The starting design was a 118-residue nanobody that sat against glutaredoxin-1 from Protostomia, chiefly through its CDR3 loop. All structures and binding outcomes described here were computed, not measured.

Target sequence: MARFEINERVKDFVDKKIASRKVVIFSKTTCPFCINAKKIFEEYQIDSNEIESIEIENDPDCSEIQSYLKSITGASTVPRVFINGQCIGGCNDTVRLHQQEHYRNFSLHQNQPNLSTKRKKTYNRRD

Starting design: QVQLQESGGGLVQAGGSLRLSCAASGSTISSLVAGWYRQAPGKEREFVAAIYINGVTRYADSVKGRFTISRDNAKNTVYLQMNSLKPEDTAVYYCAVRSVLNINNPYWGQGTQVTVSS

Predicted complex (target, then binder):
């Protein structure tokens, strides 16, 4: 009975957080993998209101949160990274995607008709 | 470099249908998040639809149930099927793609005009 109520509370909490920002990272504050994943996102022009790190190490439901994350993503480890509600994985996955972006930037001209830096906000920033 | 070419726009009567195509070159769209946006005269460009790498789709409320985004990885092409068109759907439609992490920096196509007459 109490376990059902905890599981429903955890599901509601996690699902709402995943939907609340463009980037959501379930994290533990001192975890080196979590710190590295967060540093990677600093390179992508993401406003502070578009990203949230959910620190779970002191949450009384920490183990239930990780269990629920395992049920929806296949892994209980932190970081668990969501972009637009879709799990991209953990730190290793974030690093791999970042390395792929580095190769694209080296090979591609990223500066589509940008007349000046003042014009970079002329389009809707939604995915 | 990625280049996007939209096609399939035109003039159509209200209630009609159009299928937009976005052919990509210079990168494989199966590794990119793809979407459609539109801009009516005097208005800001607005989100219409997206398809993620895992195949999940998302739609603006104004088009949900009427528009369908899809992708053909073999043809490196993204589609927008537009049914039950309304005059309010009149706009230039843009295809856009982005990498997974670079959420605020898409590559844009040149756009295709859709005009829905009443």
């Amino acid at each position: 009975m109490a376990r059902f109520e905890i599981n429903e509370r955890v599901k509601d909490f996690v699902d709402k957080k995943i939907a609340s920002r463009k980037v959501v990272i379930f994290s533990k504050t001192t975890c080196p993998f979590c710190i590295n994943a967060k540093k990677i996102f600093e390179e992508y022009q993401i406003d502070s209101n578009e990203i949230e790190s959910i620190e779970i190490e002191n949450d009384p439901d920490c183990s239930e949160i990780q269990s629920y994350l395992k049920s929806i993503t296949g892994a209980s480890t932190v970081p668990r990274v969501f972009i637009n509600g879709q799990c991209i994985g953990g730190c290793n996955d974030t690093v791999r995607l970042h390395q792929q972006e580095h190769y694209r930037n080296f090979s591609l001209h990223q500066n589509q008709p940008n007349l000046s830096t003042k014009r970079k906000k002329t389009y809707n920033r939604r995915d | 470099q990625v280049q996007l070419q939209e096609s399939g726009g035109g003039l159509v009567q209200a209630g009609g249908s159009l299928r937009l195509s976005c052919a990509a070159s210079g990168s494989t769209i199966s590794s990119l998040v793809a979407g459609w946006y539109r801009q009516a005269p005097g208005k800001e460009r607005e989100f219409v639809a997206a398809i993620y790498i895992n195949g999940v789709t998302r739609y603006a409320d104004s088009v949900k149930g009427r528009f369908t985004i899809s992708r053909d990885n073999a043809k490196n092409t993204v589609y927008l099927q537009m049914n039950s068109l309304k005059p309010e759907d009149t706009a230039v439609y843009y295809c856009a793609v982005r990498s997974v992490l670079n959420i605020n920096n898409p590559y844009w196509g040149q756009g295709t005009q859709v005009t829905v007459s009443s």

Numbering runs sequentially along each chain, without an antibody scheme. In CDR3, Leu101 nestled among target Phe41, Tyr44, Leu97 and His98, flanked by Val100 against target Leu97 and Ile103 against target Lys22 and Ile46. Hydrogen bonds ran from binder Arg98 to target Asn84, from Ser99 and Asn102 to target Glu101, and from Asn104 to target Lys22, Glu50 and the Gln45 backbone. In CDR2, Tyr52 and Val56 lay against target Gln86, while framework Gln1 met target Leu108.

The first variant changed valine 33 to proline in CDR1 and asparagine 102 to valine in CDR3. Val33 had no lasting target contact, whereas Asn102 rested on target Tyr44 and bonded to Glu101. The predicted effect was strongly negative, and no reliable binding arrangement emerged. Valine cannot supply an amide's hydrogen bond, and proline may have strained the backbone, so either could have been responsible.

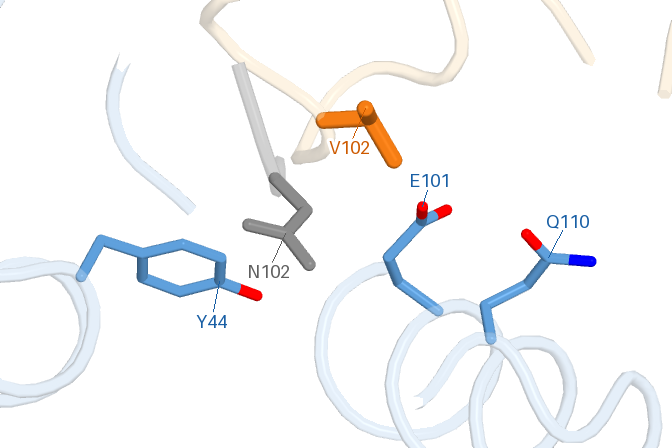
Asparagine 102 to valine, with the old side chain gray, the new one orange, and target Tyr44, Glu101 and Gln110 blue. These views use one predicted model apiece and draw its polar contacts as dashes; a bond that most other predictions lack is treated as absent in the text.

In CDR2, tyrosine 52 to glutamine replaced a ring lying against target Asn84 and Gln86. This variant came out ahead in the prediction and became the running best. Gln52 kept contact with target Gln86, although binder Arg98 lost its bond to Asn84. A slimmer, flexible amide may suit this polar patch better than an aromatic ring.

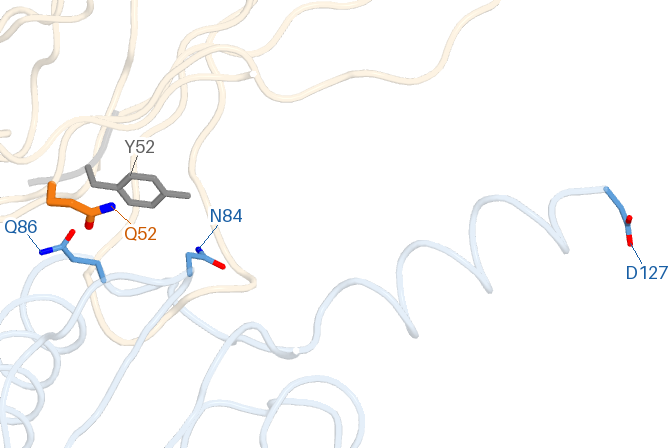
Tyrosine 52 to glutamine, beside target Asn84 and Gln86.

Next came leucine 101 to methionine with tyrosine 107 to serine, both in CDR3. Leu101 occupied the largely hydrophobic pocket around target Phe41 and Leu97, and Tyr107 grazed target Leu108. The pair fell far behind in the prediction, with no dependable placement on the target. Flexible methionine may have fitted less snugly than branched leucine, though losing the ring at 107 could also have mattered.

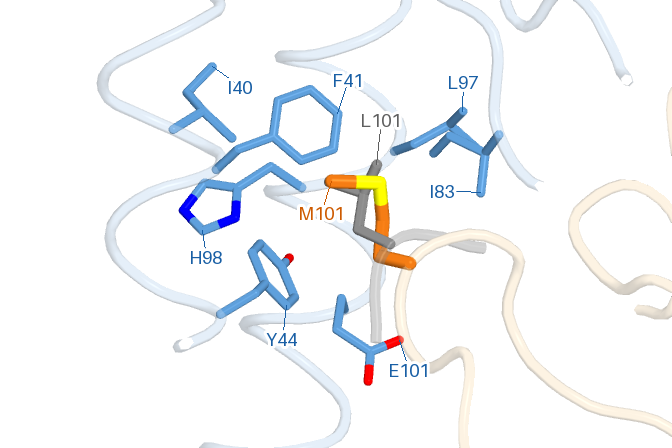
Leucine 101 to methionine, among target Phe41, Tyr44, Leu97 and His98.

Glycine 26 to serine in CDR1 was paired with isoleucine 103 to threonine in CDR3. Gly26 had no regular partner, while Ile103 lay against target Lys22, Ile46 and Ile83. The predicted effect was large and negative, leaving the binder's position uncertain. Smaller, more polar threonine would cover the target's isoleucines less well, but a cost from losing glycine's backbone freedom could not be excluded.

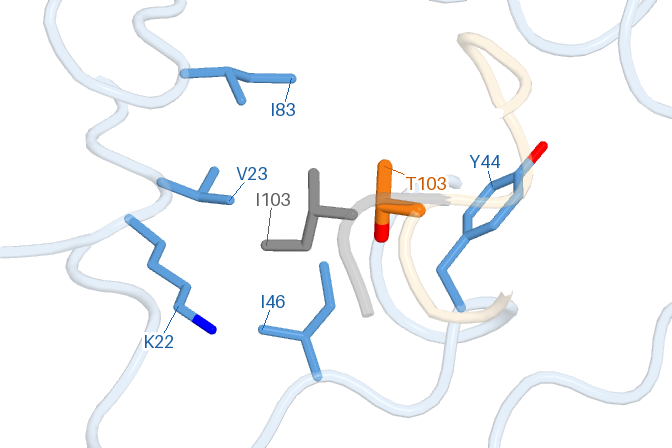
Isoleucine 103 to threonine, overlaid on the earlier pose near target Lys22, Ile46 and Ile83.

Asparagine 102 to glycine, made alone, removed a CDR3 side chain resting on target Tyr44. The variant came out far behind in the prediction and had no trustworthy pose. Here the loss belonged to position 102 itself. Glycine probably gave up packing against the tyrosine and may have loosened the loop between binder Leu101 and Ile103.

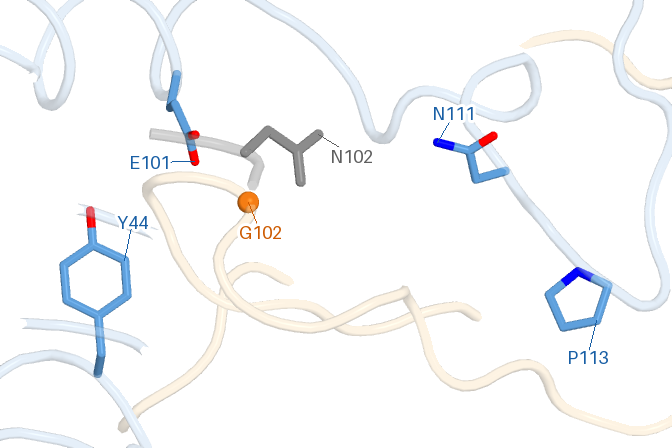
Asparagine 102 to glycine, near target Tyr44 and Glu101.

Another variant combined arginine 58 to glutamine in CDR2 with tyrosine 107 to tryptophan in CDR3. The old residues only brushed target Asn84 and Leu108, respectively. The predicted effect was positive, and both substitutions entered the running best. The binder shifted, with Gln58 hydrogen bonding to the backbone of target Asn84 and Trp107 lying against target Arg104. A broad indole ring is a good partner for arginine, but either new contact could have supplied the gain.

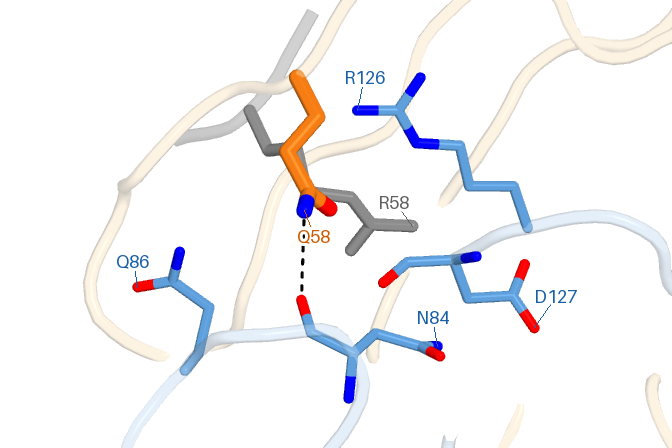
Arginine 58 to glutamine, beside target Asn84 and Gln86.

Glutamine 52 to tyrosine, a reversion, accompanied asparagine 104 to phenylalanine in CDR3. Gln52 had touched target Gln86, and Asn104 had bonded to target Lys22, Glu50 and the Gln45 backbone. In the prediction, this variant trailed by a wide margin. Tyr52 again met target Asn84 and Gln86, while Phe104 lay against target Lys22, Ile46 and Glu50 without hydrogen bonds. Binder Ile103 lost target Ile46, and binder Asn105 lost a bond to target Gln45. Dismantling this polar network plausibly added to the cost of undoing an earlier gain.

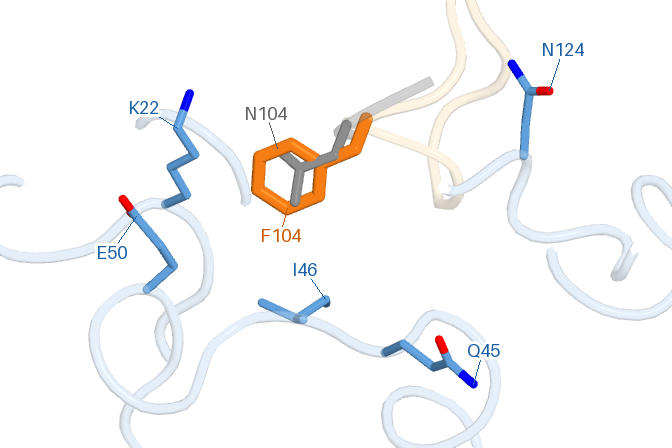
Asparagine 104 to phenylalanine, among target Lys22, Gln45, Ile46 and Glu50.

In CDR1, leucine 32 to aspartate put a negative charge where leucine had lightly touched target Arg104. The predicted effect was negative. Asp32 formed a salt bridge with that arginine, but the binder moved. Its Val2, Ser99 and Val100 gained packing against target Arg104, Glu101 and Ile83, respectively, while Gln58 and Ser99 lost their hydrogen bonds. The new charge pair apparently did not repay the rearrangement.

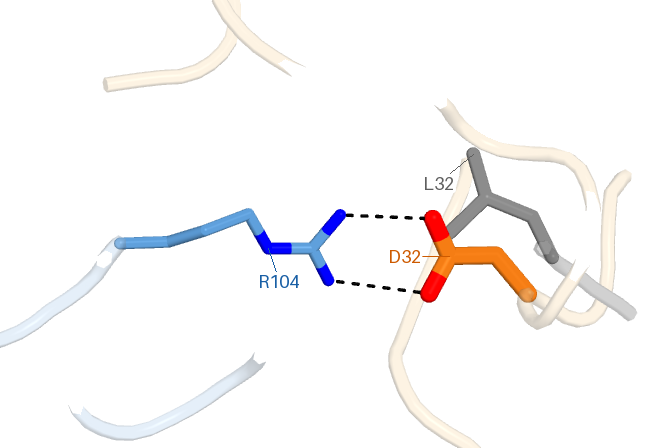
Leucine 32 to aspartate, beside target Arg104.

Leucine 101 to serine and asparagine 102 to serine together altered the pocket residue and its neighbor on target Tyr44. The variant landed far behind in the prediction, without a credible docking arrangement. Small, polar serines would probably leave the pocket underfilled and the tyrosine less covered, though their separate costs were unresolved.

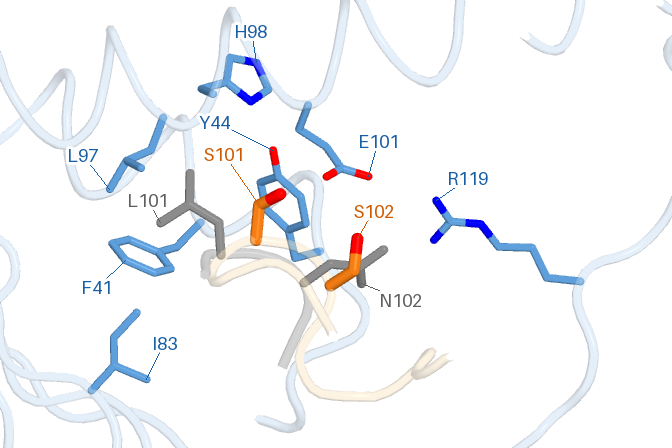
Leucine 101 to serine and asparagine 102 to serine, overlaid on the earlier pose near target Phe41, Tyr44 and Leu97.

Tyrosine 59 to isoleucine in CDR2 came with serine 99 to glycine in CDR3. Tyr59 had skimmed target Arg126, and Ser99 had bonded to target Glu101. The pair came out ahead in the prediction and joined the running best. Ile59 had no persistent contact, and Gly99 only grazed target Glu101 and Arg104. Elsewhere, binder Ser31 gained a backbone hydrogen bond to target Arg104, and Leu32 settled against the same arginine. Binder Gln58 switched its bond from target Asn84 to Gln86, which binder Val56 no longer touched. The benefit seemed indirect and could not be assigned to either substitution.

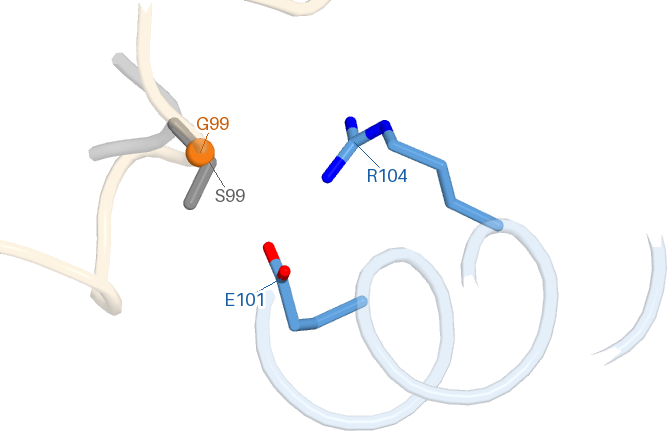
Serine 99 to glycine, near target Glu101 and Arg104.

Leucine 32 to threonine and leucine 101 to glycine changed the CDR1 contact with target Arg104 and the CDR3 pocket contact. The predicted effect was sharply negative, and the complex could not be modelled reliably. With no side chain, glycine presumably left the pocket empty, and threonine may also have covered the arginine less well.

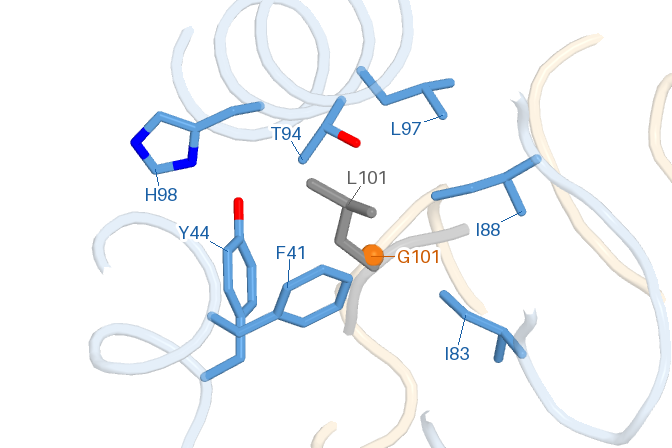
Leucine 101 to glycine, overlaid on the earlier pose among target Phe41, Tyr44, Leu97 and His98.

Serine 27 to arginine lengthened a CDR1 residue that had scarcely reached target Arg104. This variant came out behind in the prediction. Arg27 made a salt bridge with target Glu101, but the pose changed, separating binder Ser31 and Leu32 from target Arg104, and Val100 from target Ile88. As at position 32, a new salt bridge seemed worth less than the contacts it displaced.

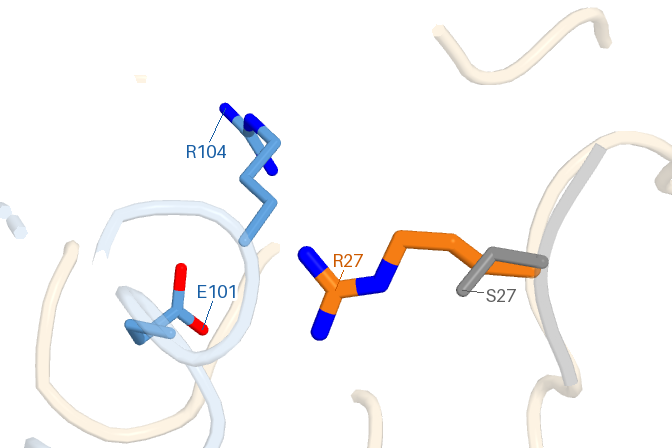
Serine 27 to arginine, near target Glu101 and Arg104.

Glutamine 58 to arginine and tryptophan 107 to tyrosine restored two starting residues. Gln58 had touched and bonded to target Gln86, while Trp107 had spanned target Arg104 and Leu108. The predicted effect was negative. In a shifted pose, Arg58 met target Asn84 and Tyr107 retained only Leu108. Binder Val56 regained target Gln86, but Val100 lost target Ile88 and binder Asn105 lost its bond to Gln45. This supported the glutamine and tryptophan pairing without separating their contributions.

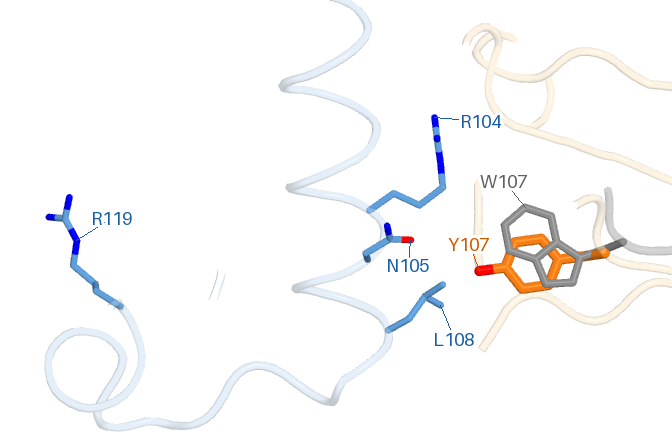
Tryptophan 107 to tyrosine, beside target Arg104 and Leu108.

Within CDR3, valine 100 to asparagine was combined with isoleucine 103 to proline. Val100 had rested against target Ile88 and Leu97, and Ile103 against target Lys22, Ile46 and Ile83. The prediction put the variant far behind, with no well-defined pose. An amide would be poorly matched to that nonpolar surface, and proline may have distorted the loop.

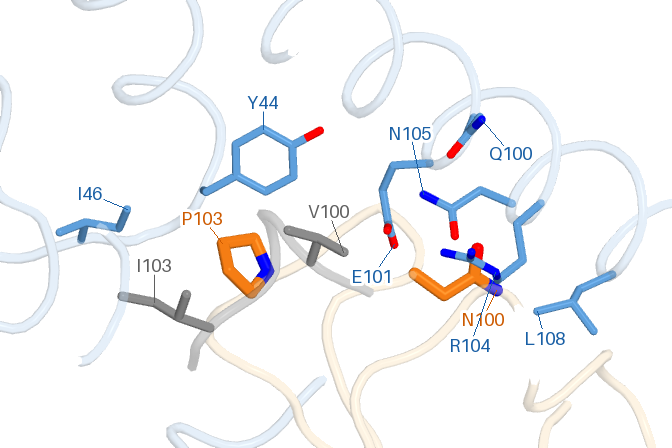
Valine 100 to asparagine and isoleucine 103 to proline, overlaid on the earlier pose with target Tyr44, Ile46, Glu101 and Arg104.

Asparagine 105 to phenylalanine replaced a CDR3 amide that hydrogen bonded to target Gln45. The predicted effect was strongly negative. Phe105 found no stable partner, and the binder moved. Its Gln58 lost target Gln86, and its Asn102 lost a bond to target Glu101, although binder Val56, Ile103 and Trp107 gained contacts with target Gln86, Glu50 and Asn105, respectively. The original amide probably helped hold the loop in register.

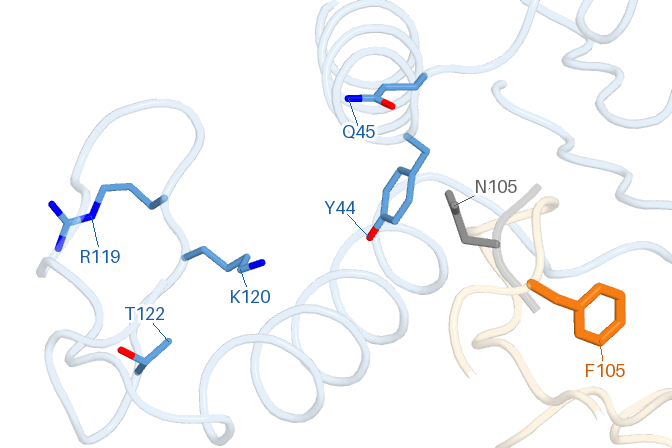
Asparagine 105 to phenylalanine, near target Tyr44 and Gln45.

Leucine 101 to isoleucine and asparagine 105 to isoleucine changed the pocket residue and that same partner of target Gln45. This pair came out far behind in the prediction, and its placement was unreliable. Isoleucine branches closer to the backbone than leucine and may have fitted poorly, but losing the amide at 105 might have been enough alone.

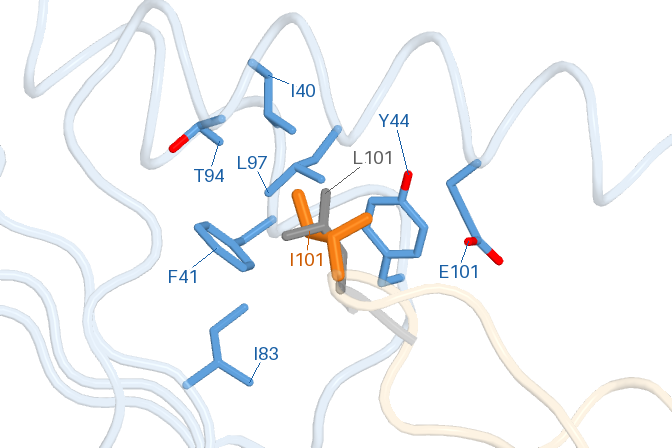
Leucine 101 to isoleucine, among target Phe41, Tyr44, Ile83 and Leu97.

Serine 31 to tyrosine in CDR1 was made with tryptophan 107 to glycine in CDR3. Ser31 had bonded to target Arg104 through backbone and side chain, and Trp107 had covered target Arg104 and Leu108. A large negative effect was predicted. The binder shifted, Tyr31 merely brushed target Gln100, and Gly107 made no consistent contact. Binder Leu32 lost target Arg104, Val100 lost target Ile88, and Gln58 lost its bond to target Gln86. Stripping the arginine of its partners likely unsettled the wider interface.

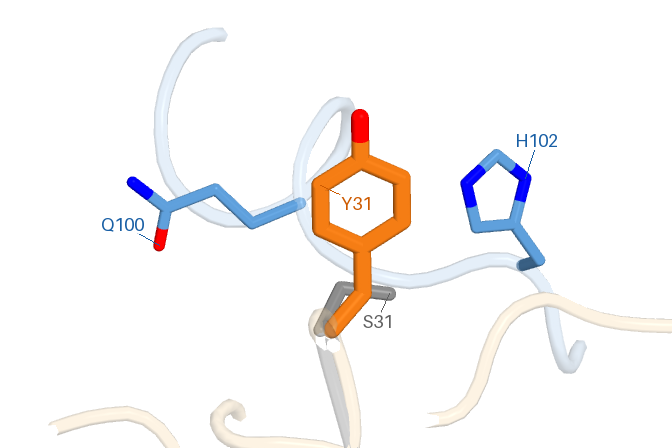
Serine 31 to tyrosine, with the old binder overlaid on the new pose near target Gln100 and His102.

Leucine 101 to proline and asparagine 104 to isoleucine altered both the pocket contact and the bonds to target Lys22, Glu50 and Gln45. The variant fell far behind in the prediction, with no convincing complex. Proline could have bent the loop and underfilled the pocket, while isoleucine's side chain cannot form hydrogen bonds.

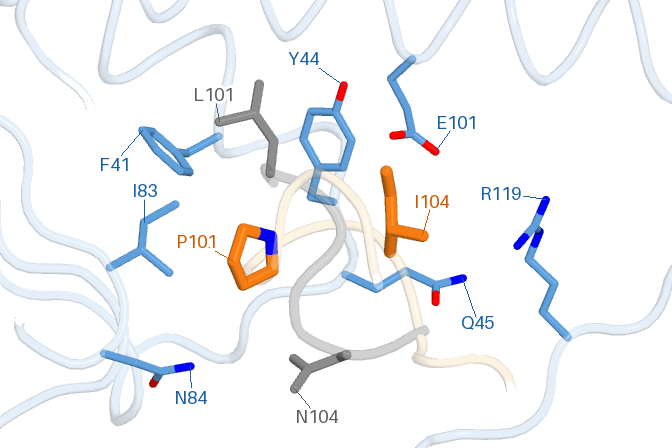
Leucine 101 to proline and asparagine 104 to isoleucine, overlaid on the earlier pose near target Phe41, Tyr44 and Gln45.

The best design overall carried tyrosine 52 to glutamine, arginine 58 to glutamine, tyrosine 59 to isoleucine, serine 99 to glycine and tyrosine 107 to tryptophan. It came out far ahead of the start in the prediction, with a confidently modelled interface.

Final design: QVQLQESGGGLVQAGGSLRLSCAASGSTISSLVAGWYRQAPGKEREFVAAIQINGVTQIADSVKGRFTISRDNAKNTVYLQMNSLKPEDTAVYYCAVRGVLNINNPWWGQGTQVTVSS

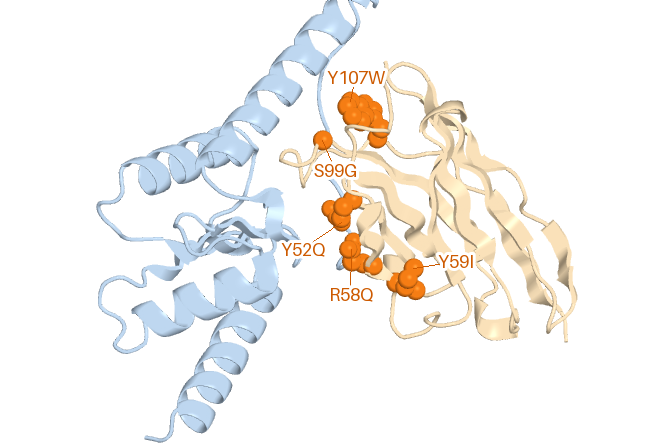
The final complex, with the target pale blue, the binder pale orange, and side chains that differ from the start as orange spheres.

For this target, the predictions favored an intact CDR3 core from positions 100 to 105. Its nonpolar side chains were Leu101 in the pocket of target Phe41, Tyr44, Leu97 and His98, Val100 against target Ile88 and Leu97, and Ile103 against target Lys22, Ile46 and Ile83. Its small amides were Asn102 at target Tyr44 and Glu101, Asn104 at target Lys22, Gln45 and Glu50, and Asn105 at target Gln45. Every variant that altered this stretch fell far behind, although only positions 102 and 105 were tested alone.

Around that core, the predictions favored glutamines at 52 and 58 facing target Gln86, and Ser31, Leu32 and a large aromatic Trp107 gathered around target Arg104, with Gly99 and Ile59 accepted as a pair. They argued against shrinking or reshaping the core's nonpolar residues, trading its amides for hydrophobic or tiny residues, and adding CDR1 salt bridges at the expense of existing contacts.